Q: What is the starting design, and how does it sit on its target?

A: The target is arsenate reductase: MSTLTLLHNPHCPTSVHALDALQHAGHEVTVRKYLLVAERLSEAEVRSLAERLQGDPPDALIRRDKKYKELGLDADGLDIDAVVAILVEHPALLQRPILDDGTAVMIGRPRTRAAEWAQTGRVS

The starting design is a 68-residue minibinder: QKLKLRFVKAKFFESDGEKYLVVVYQAKKHTYYYSFYFVDEKGNLEPLHKLIKADSEKEIWEKIEENQ

Predicted structure:
């Protein structure tokens, strides 16, 4: 029996939209608010996300936004070790939402990915 | 009990190449709520049906800035 975990940022409208779509479609969703200290991802959990990620390269897990640039994290072609190190130190750089069905992991961007998953119940 | 909300402010913003509207309400002196609307390519508003609690208006704008 697999359950869906949503790695969720309640202040991110794309993440809010995904949760809304999943709940309105009737899915049982475990919400992980990964920015809360009590719900932070461990090194092992981040590595597992990167290894199970479908449809994107592992470095897509990093938001390359204003904060990323301000931290001077401007390296090309990040490998999984680098992705893990960055996201453990800077959890706010984790791309969101993330859908995890226990086997496969999907970044819920563009916005329509999570909407499509809500209809089909499948990551892959 | 019904949640009684006073409109405070609404503001358009962009996040990850998408356009949104945030609407801020106040329930009590230290209790705020906000919600998002998605703005589609035609300019129509789609409510996202989540009301998010915050302790101050300042906190909301700080969070919105972090997501731009």
């Amino acid at each position: 029996m697999s359950t869906l975990t949503l790695l969720h940022n309640p202040h991110c409208p794309t993440s809010v939209h995904a949760l809304d779509a999943l709940q309105h479609a009737g899915h049982e969703v475990t919400v992980r608010k990964y920015l809360l200290v009590a719900e932070r991802l461990s090194e092992a959990e981040v590595r597992s996300l990167a290894e199970r990620l479908q449809g994107d390269p592992p470095d897509a897990l990093i938001r390359r936004d204003k904060k990323y640039k301000e931290l001077g994290l401007d390296a090309d072609g990040l490998d999984i070790d680098a992705v893990v190190a960055i996201l453990v130190e800077h959890p706010a750089l984790l791309q969101r939402p993330i859908l995890d069905d226990g086997t496969a992991v999907m970044i819920g961007r563009p916005r329509t990915r999570a909407a499509e998953w809500a209809q089909t119940g499948r990551v892959s | 009990q019904k949640l009684k909300l006073r409109f405070v402010k609404a503001k358009f913003f962009e996040s990850d190449g998408e356009k949104y509207l945030v609407v801020v309400y106040q329930a009590k002196k230290h209790t705020y709520y906000y919600s998002f609307y998605f703005v589609d390519e035609k300019g129509n508003l789609e409510p996202l049906h989540k009301l998010i609690k915050a302790d101050s208006e300042k906190e909301i704008w700080e969070k919105i800035e972090e997501n731009q």

Each effect on binding, like each structure, is computed by prediction rather than measured. The binder lays a sheet against the target's stretch from His11 to Asp20, where a loop enters a helix. Binder Phe36 rests on the target's His11, Pro13 and Val16. Around it, binder Asp16 pairs with target Arg109, and the binder's helix reaches target His11, Cys12 and Arg96.

Q: What is your estimate for the first step, lysine in place of Tyr20 on the binder's second strand?

A: Weaker binding, by this estimate. The tyrosine lies against the target's Pro13, and with lysine no reliable pose emerges. A flat ring probably suits proline better than a flexible, charged chain.

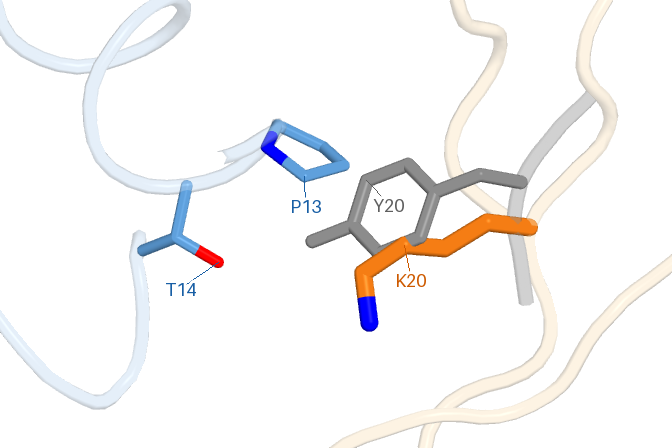
Lysine in place of Tyr20 near target Pro13 and Thr14, with the old side chain gray, the new one orange and target residues blue. Each close-up shows one of several predicted models, with close polar atoms joined by dashes; some don't hold up in repeat predictions, and the text doesn't count them.

Q: True or false: isoleucine in place of Phe36, on the third strand, weakens binding.

A: True, it is predicted to become far weaker. Phenylalanine covers the target's His11, Pro13 and Val16, while the variant has no dependable placement. Isoleucine is also hydrophobic, but presumably lacks the ring's reach and breadth.

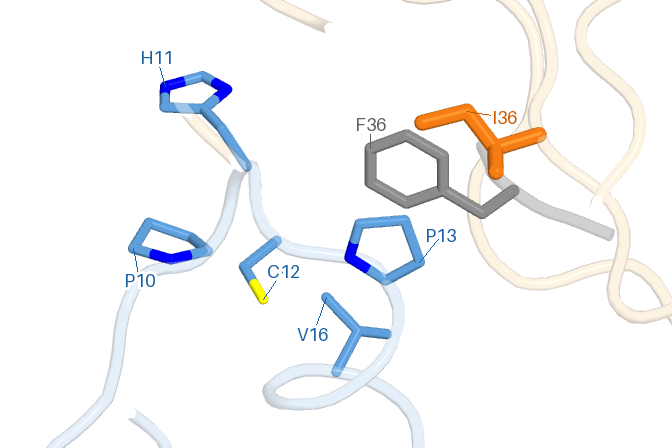
Isoleucine in place of Phe36, with target His11, Pro13 and Val16.

Q: What would you expect from arginine in place of both Glu66 and Asn67, in the helix?

A: Probably much weaker binding. Glu66 only grazes the target's Arg63 and Asp65, but Asn67 touches target Cys12 and hydrogen bonds to target Arg96 and the His11 backbone. The variant's pose is uncertain. Added positive charge near target arginines may be unwelcome, though neither mutation can be blamed alone.

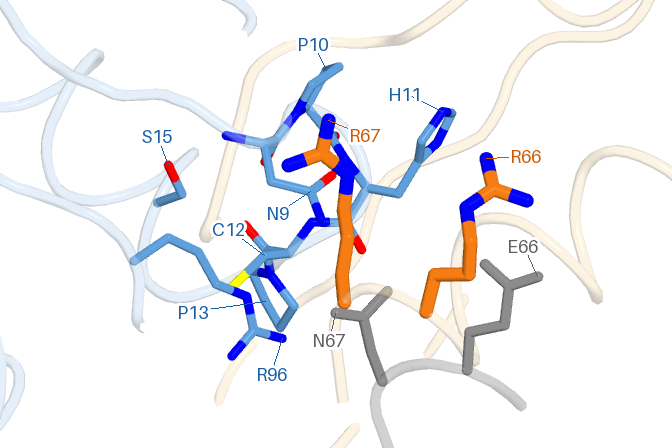
Arginine in place of Glu66 and Asn67, laid onto the earlier pose near target His11, Cys12 and Arg96.

Q: With asparagine in place of loop residue His49 and tyrosine in place of helix residue Lys63, how does the binder compare?

A: It is predicted to bind better, and becomes the working design. Position 49 trades a hydrogen bond to the target's Asp20 for contact with its Val16, while position 63 stays against its His11. Binder Lys50 lets go of target Val16, Leu19 and Gln23. These contacts do not clearly explain the gain or show which mutation supplies it.

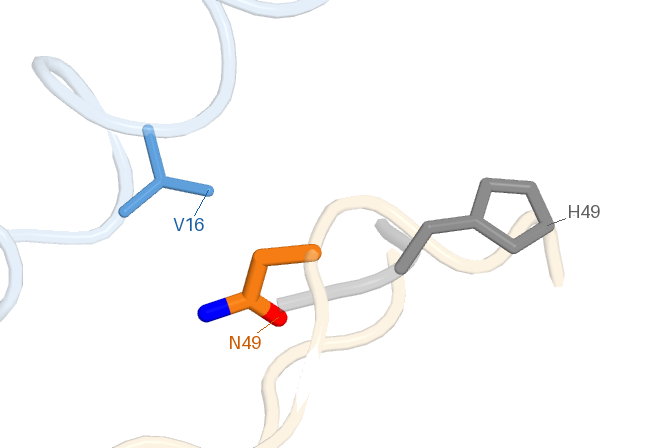
Asparagine in place of His49 beside target Val16, with the old binder laid onto the new pose.

Q: Would leucine in place of Phe38, on the third strand, with tyrosine in place of loop residue Leu48, improve it?

A: Probably not; it looks worse. Leu38 still touches the target's Arg111. Tyr48 keeps target His17 and adds Val16 and Pro13, including a hydrogen bond to the proline's backbone. Losing the ring at 38 or adding bulk at 48 could outweigh those additions.

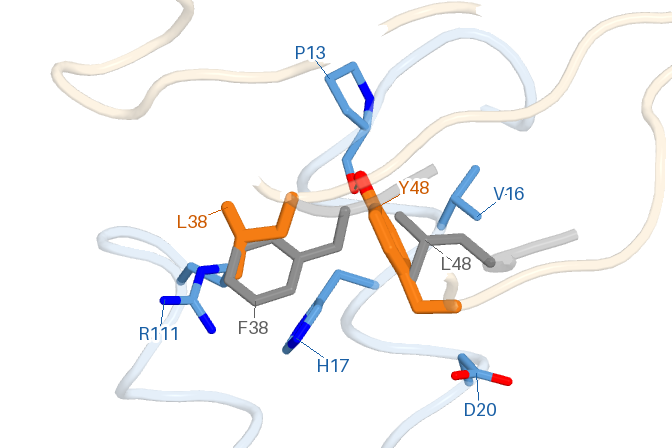
Leucine in place of Phe38 and tyrosine in place of Leu48, with target Pro13, Val16, His17 and Arg111.

Q: Does glutamine in place of Tyr63 strengthen, weaken or preserve binding?

A: It roughly preserves it, by this estimate, so tyrosine stays. Both rest against the target's His11, suggesting that a ring is optional here. Elsewhere, binder Tyr34 gains a hydrogen bond to the backbone of target Pro10, and binder Glu46 comes near the similarly charged target Asp20.

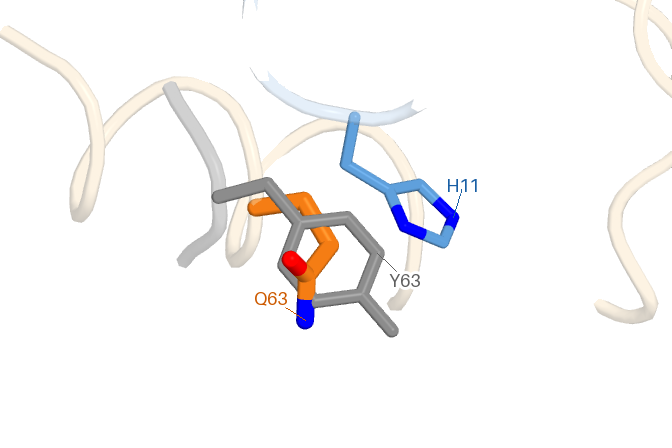
Glutamine in place of Tyr63, beside target His11.

Q: True or false: tryptophan in place of Phe38 weakens binding.

A: False, predicted binding is stronger, and the mutation joins the working design. Phenylalanine touches the target's Arg111, while tryptophan also reaches its His17. The broader ring plausibly bridges them, even though binder Glu46 now lies near target Asp20.

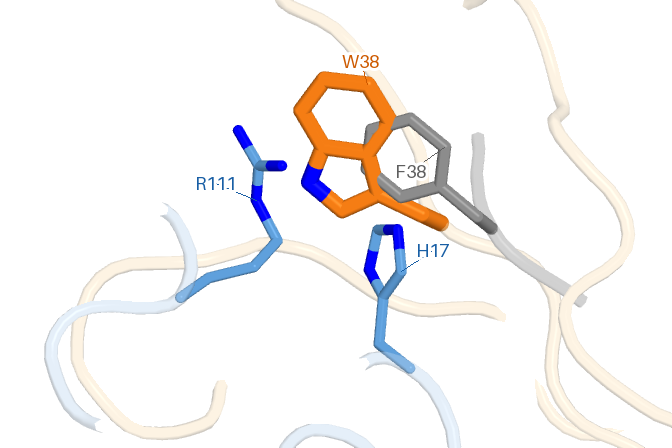
Tryptophan in place of Phe38, with target His17 and Arg111.

Q: What should tyrosine in place of Glu18, on the second strand, do?

A: Probably weaken binding greatly. In the working design, the glutamate forms a salt bridge with the target's Arg111. Tyrosine keeps the contact but cannot pair charges, a likely cause. Binder Tyr20 gains a hydrogen bond to that arginine, while binder Phe36 loses target Val16.

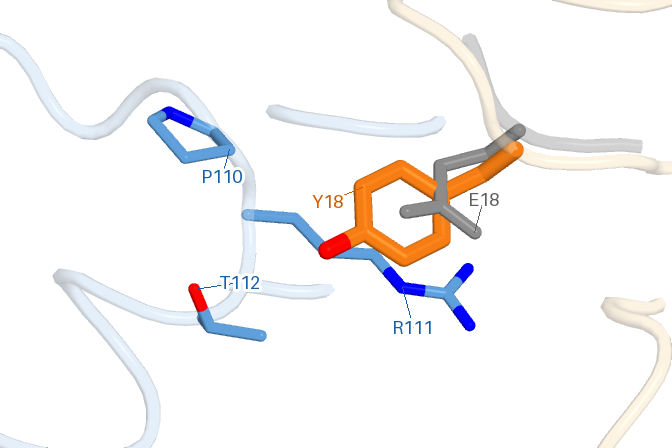
Tyrosine in place of Glu18, with target Pro110, Arg111 and Thr112.

Q: With tryptophan in place of Tyr34, on the third strand, how does binding compare?

A: It is predicted to improve, and this mutation is carried forward. Tyrosine hydrogen bonds to the target's His11, whereas tryptophan packs against it. A broad ring surface seems worth more here than that bond.

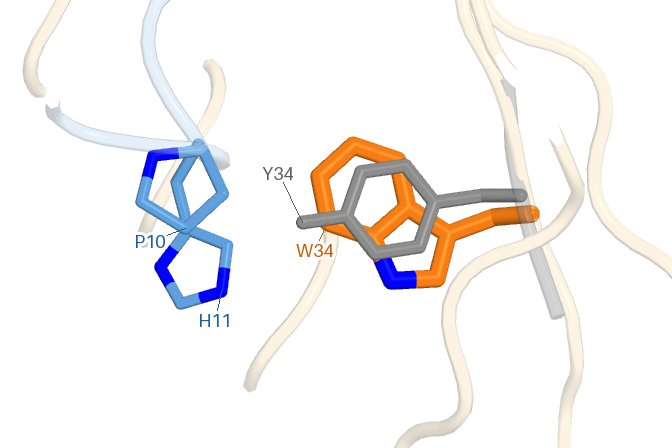
Tryptophan in place of Tyr34, with target Pro10 and His11.

Q: Would glutamine in place of Glu46, on the fourth strand, help?

A: Probably not; it looks unchanged, and glutamate stays. Glutamine removes the negative charge near the target's Asp20 and makes no lasting contact itself. That repulsion apparently costs little.

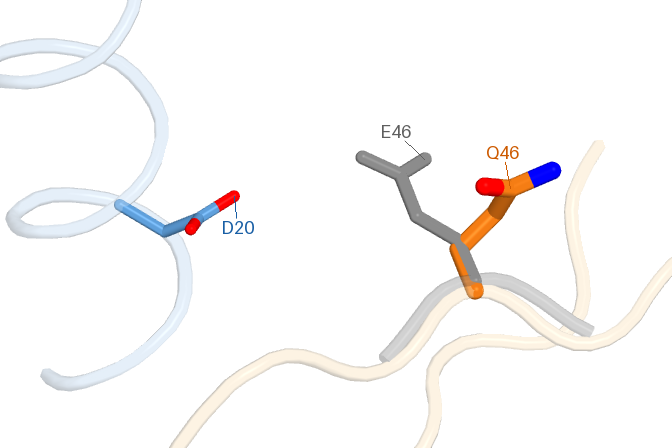
Glutamine in place of Glu46, near target Asp20.

Q: What is your estimate for glutamine in place of Glu46 together with valine in place of Ile52, on the fifth strand?

A: Binding is about preserved, by this estimate, and neither is kept. The repulsion from target Asp20 goes, as does isoleucine's faint touch on target Pro10. Binder Tyr20 gains a hydrogen bond to target His17, and binder Asn67 shifts its packing from target Pro13 to His11, with no evident net benefit.

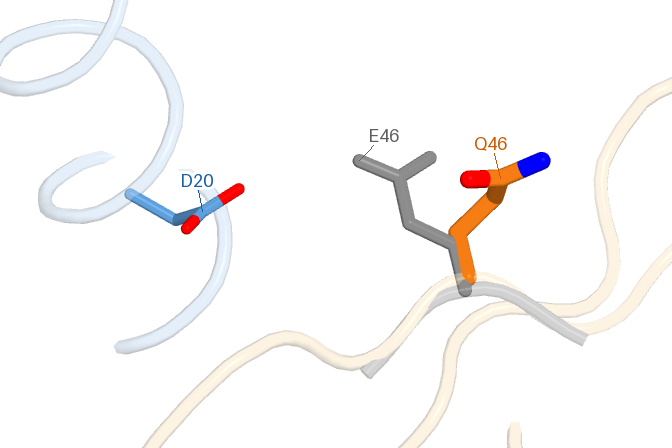
Glutamine in place of Glu46, near target Asp20.

Q: True or false: leucine in place of Val22, on the second strand, weakens binding.

A: True, and by a large predicted margin. Neither residue holds a contact with the target, yet the pose moves. Binder Asn67 loses target Cys12 and Pro13, and binder Glu66 loses a backbone hydrogen bond with target Arg63. The larger side chain may disturb the binder's own packing.

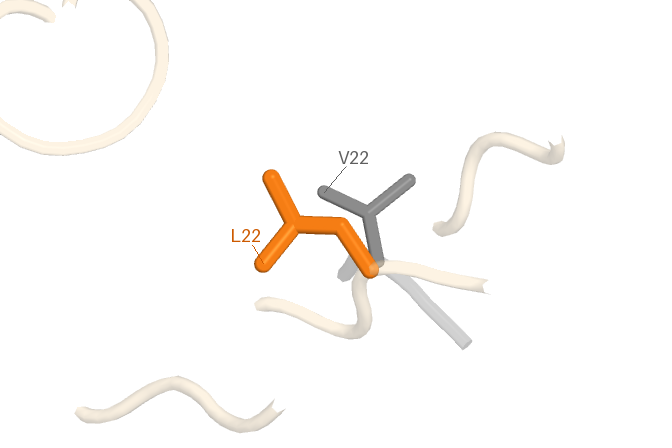
Leucine in place of Val22, with no target residue close enough to draw.

Q: What would you expect from valine in place of Ile52 alone?

A: Probably nothing much, so isoleucine stays. Shortening the side chain removes its glancing contact with the target's Pro10, which seems to contribute little.

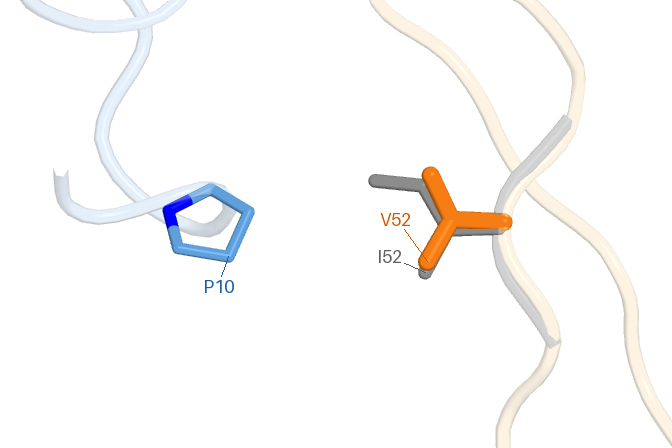
Valine in place of Ile52, near target Pro10.

Q: With phenylalanine in place of Tyr37, on the third strand, how does the binder compare?

A: It is predicted to bind comparably, and the working design stands. Neither ring steadily touches the target, so the hydroxyl seems dispensable. Binder Tyr20 again gains a hydrogen bond to target His17.

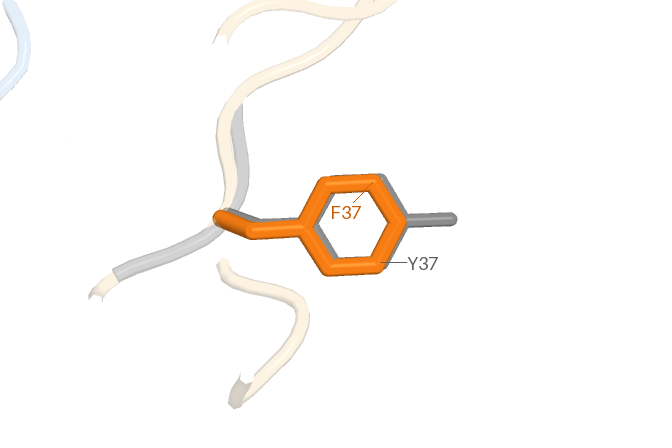
Phenylalanine in place of Tyr37, with no target residue close enough to draw.

Q: Would tryptophan in place of loop residue Asp16 make it better?

A: Probably not; it looks far worse. The salt bridge to the target's Arg109 disappears, and tryptophan lies against target Arg63 as the pose shifts. Binder Phe13, Phe36 and Asn49 lose target Pro13, His11 and Val16, respectively. New salt bridges form elsewhere, but the original pair may be what holds the sheet in position.

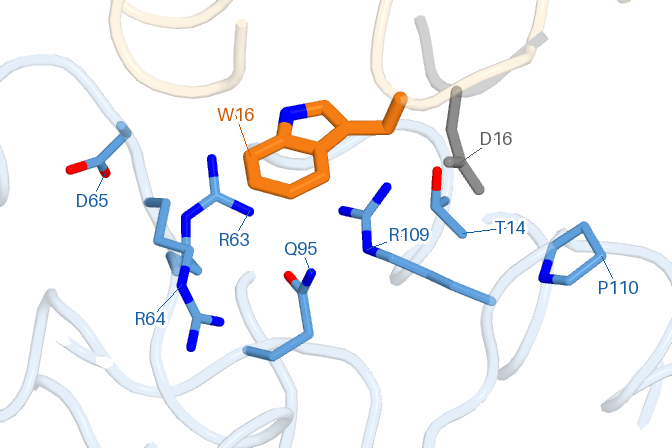
Tryptophan in place of Asp16, with target Arg63, Arg109 and Pro110.

Q: Does glutamine in place of Leu48 strengthen, weaken or preserve binding?

A: It weakens it, by this estimate. Leucine nestles against the target's Val16 and His17, while glutamine holds neither. Binder Trp38 also slips from target His17 to Pro13, and binder Asn49 loses target Val16. This patch appears to prefer a nonpolar partner.

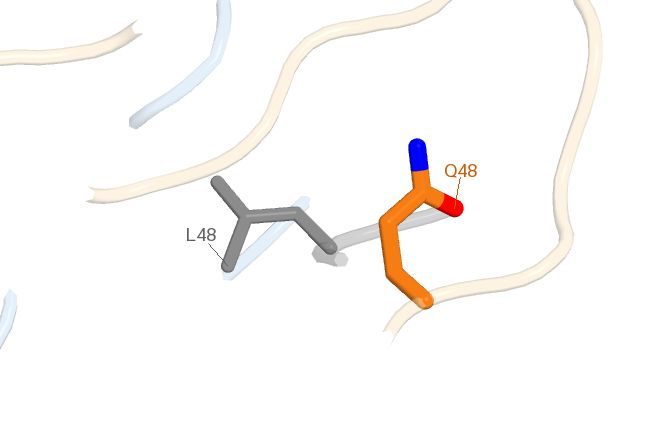
Glutamine in place of Leu48, with the old binder laid onto the new pose and no target residue close enough to draw.

Q: True or false: phenylalanine in place of Tyr63 weakens binding.

A: True, predicted binding falls sharply. Both rings touch the target's His11, while binder Asn67 trades target Pro13 for Asn9 and His11. Since glutamine is tolerated at 63, a polar tip may matter, though no contact there shows why.

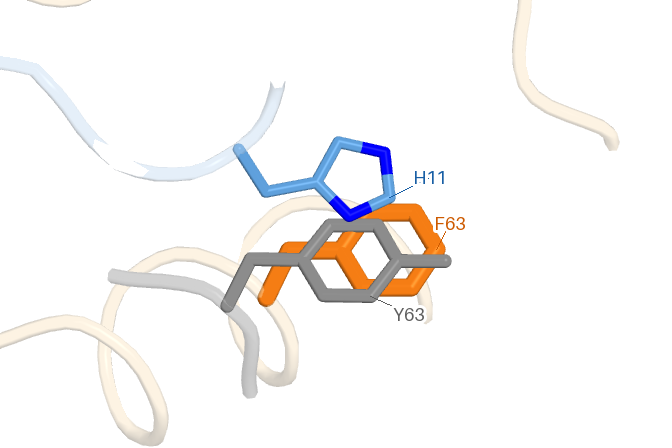
Phenylalanine in place of Tyr63, beside target His11.

Q: What should methionine in place of Phe36 do?

A: Probably weaken binding greatly. The ring now spans the target's His11, Cys12, Pro13 and Val16, and methionine yields no trustworthy pose. Together with the isoleucine result, this suggests that flat aromatic shape matters beyond hydrophobicity.

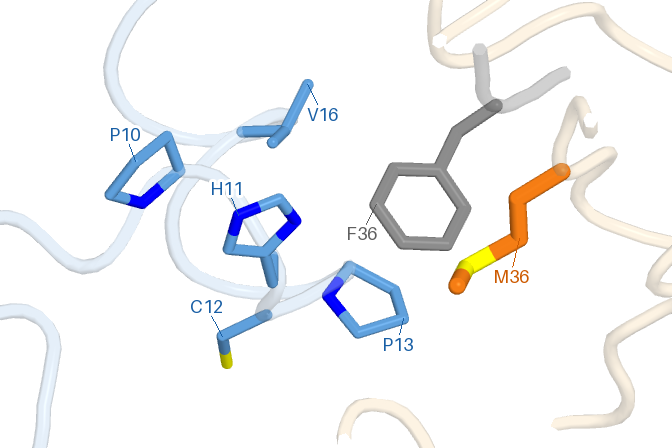
Methionine in place of Phe36, with target His11, Cys12, Pro13 and Val16.

Q: With phenylalanine in place of Ile52, how does binding compare?

A: It is predicted to be far worse. Where isoleucine brushes the target's Pro10, the ring presses on both Pro10 and His11. Binder Tyr20 and Leu48 gain contacts, but binder Phe36 and Asn49 lose target Val16, and binder Asn67 loses target Cys12. With valine tolerated, excess bulk is a plausible cause.

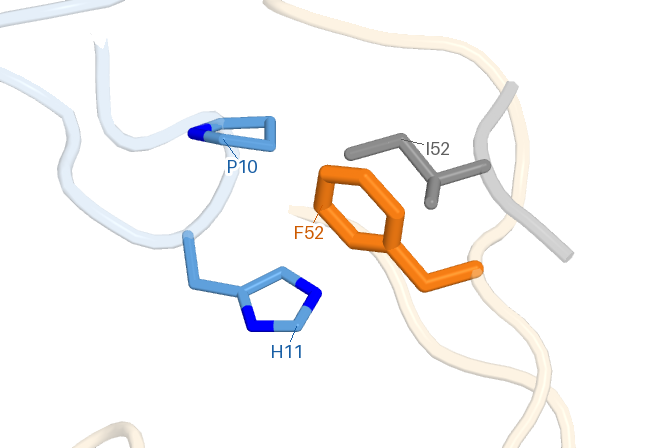
Phenylalanine in place of Ile52, with target Pro10 and His11.

Q: Which design is best overall?

A: The working design that carries Trp34, Trp38, Asn49 and Tyr63, predicted to bind far better than the start and with a confidently modelled interface: QKLKLRFVKAKFFESDGEKYLVVVYQAKKHTYYWSFYWVDEKGNLEPLNKLIKADSEKEIWEYIEENQ

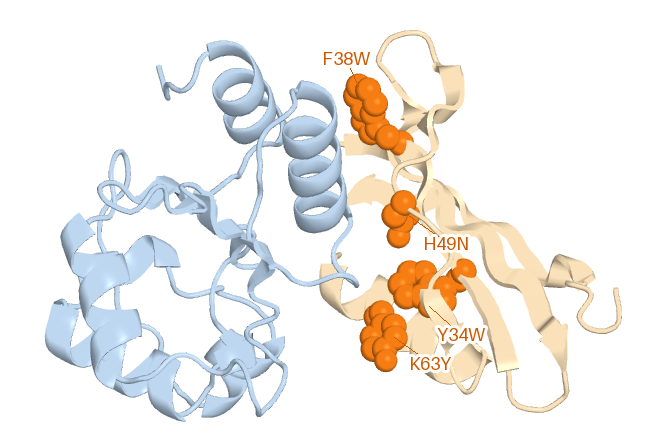
The final complex, with the target pale blue, the binder pale orange and side chains that differ from the start as orange spheres.

Q: What does this target want from a binder?

A: The predictions favor an aromatic face: Phe36 over the target's His11 to Val16, Tyr20 on its Pro13, Trp34 on its His11, and Trp38 between its His17 and Arg111. They favor acidic binder residues at 16 and 18, paired with target Arg109 and Arg111, and nonpolar Leu48 against target Val16 and His17. Binder position 63 appears to need a polar tip. Asn49 and Asn67 suit their contacts, though neither is changed alone.

The predictions discourage nonaromatic replacements at binder positions 20 and 36, rings in place of those acids, paired arginines at 66 and 67, and added bulk at 22 or 52, even when it brings new contacts.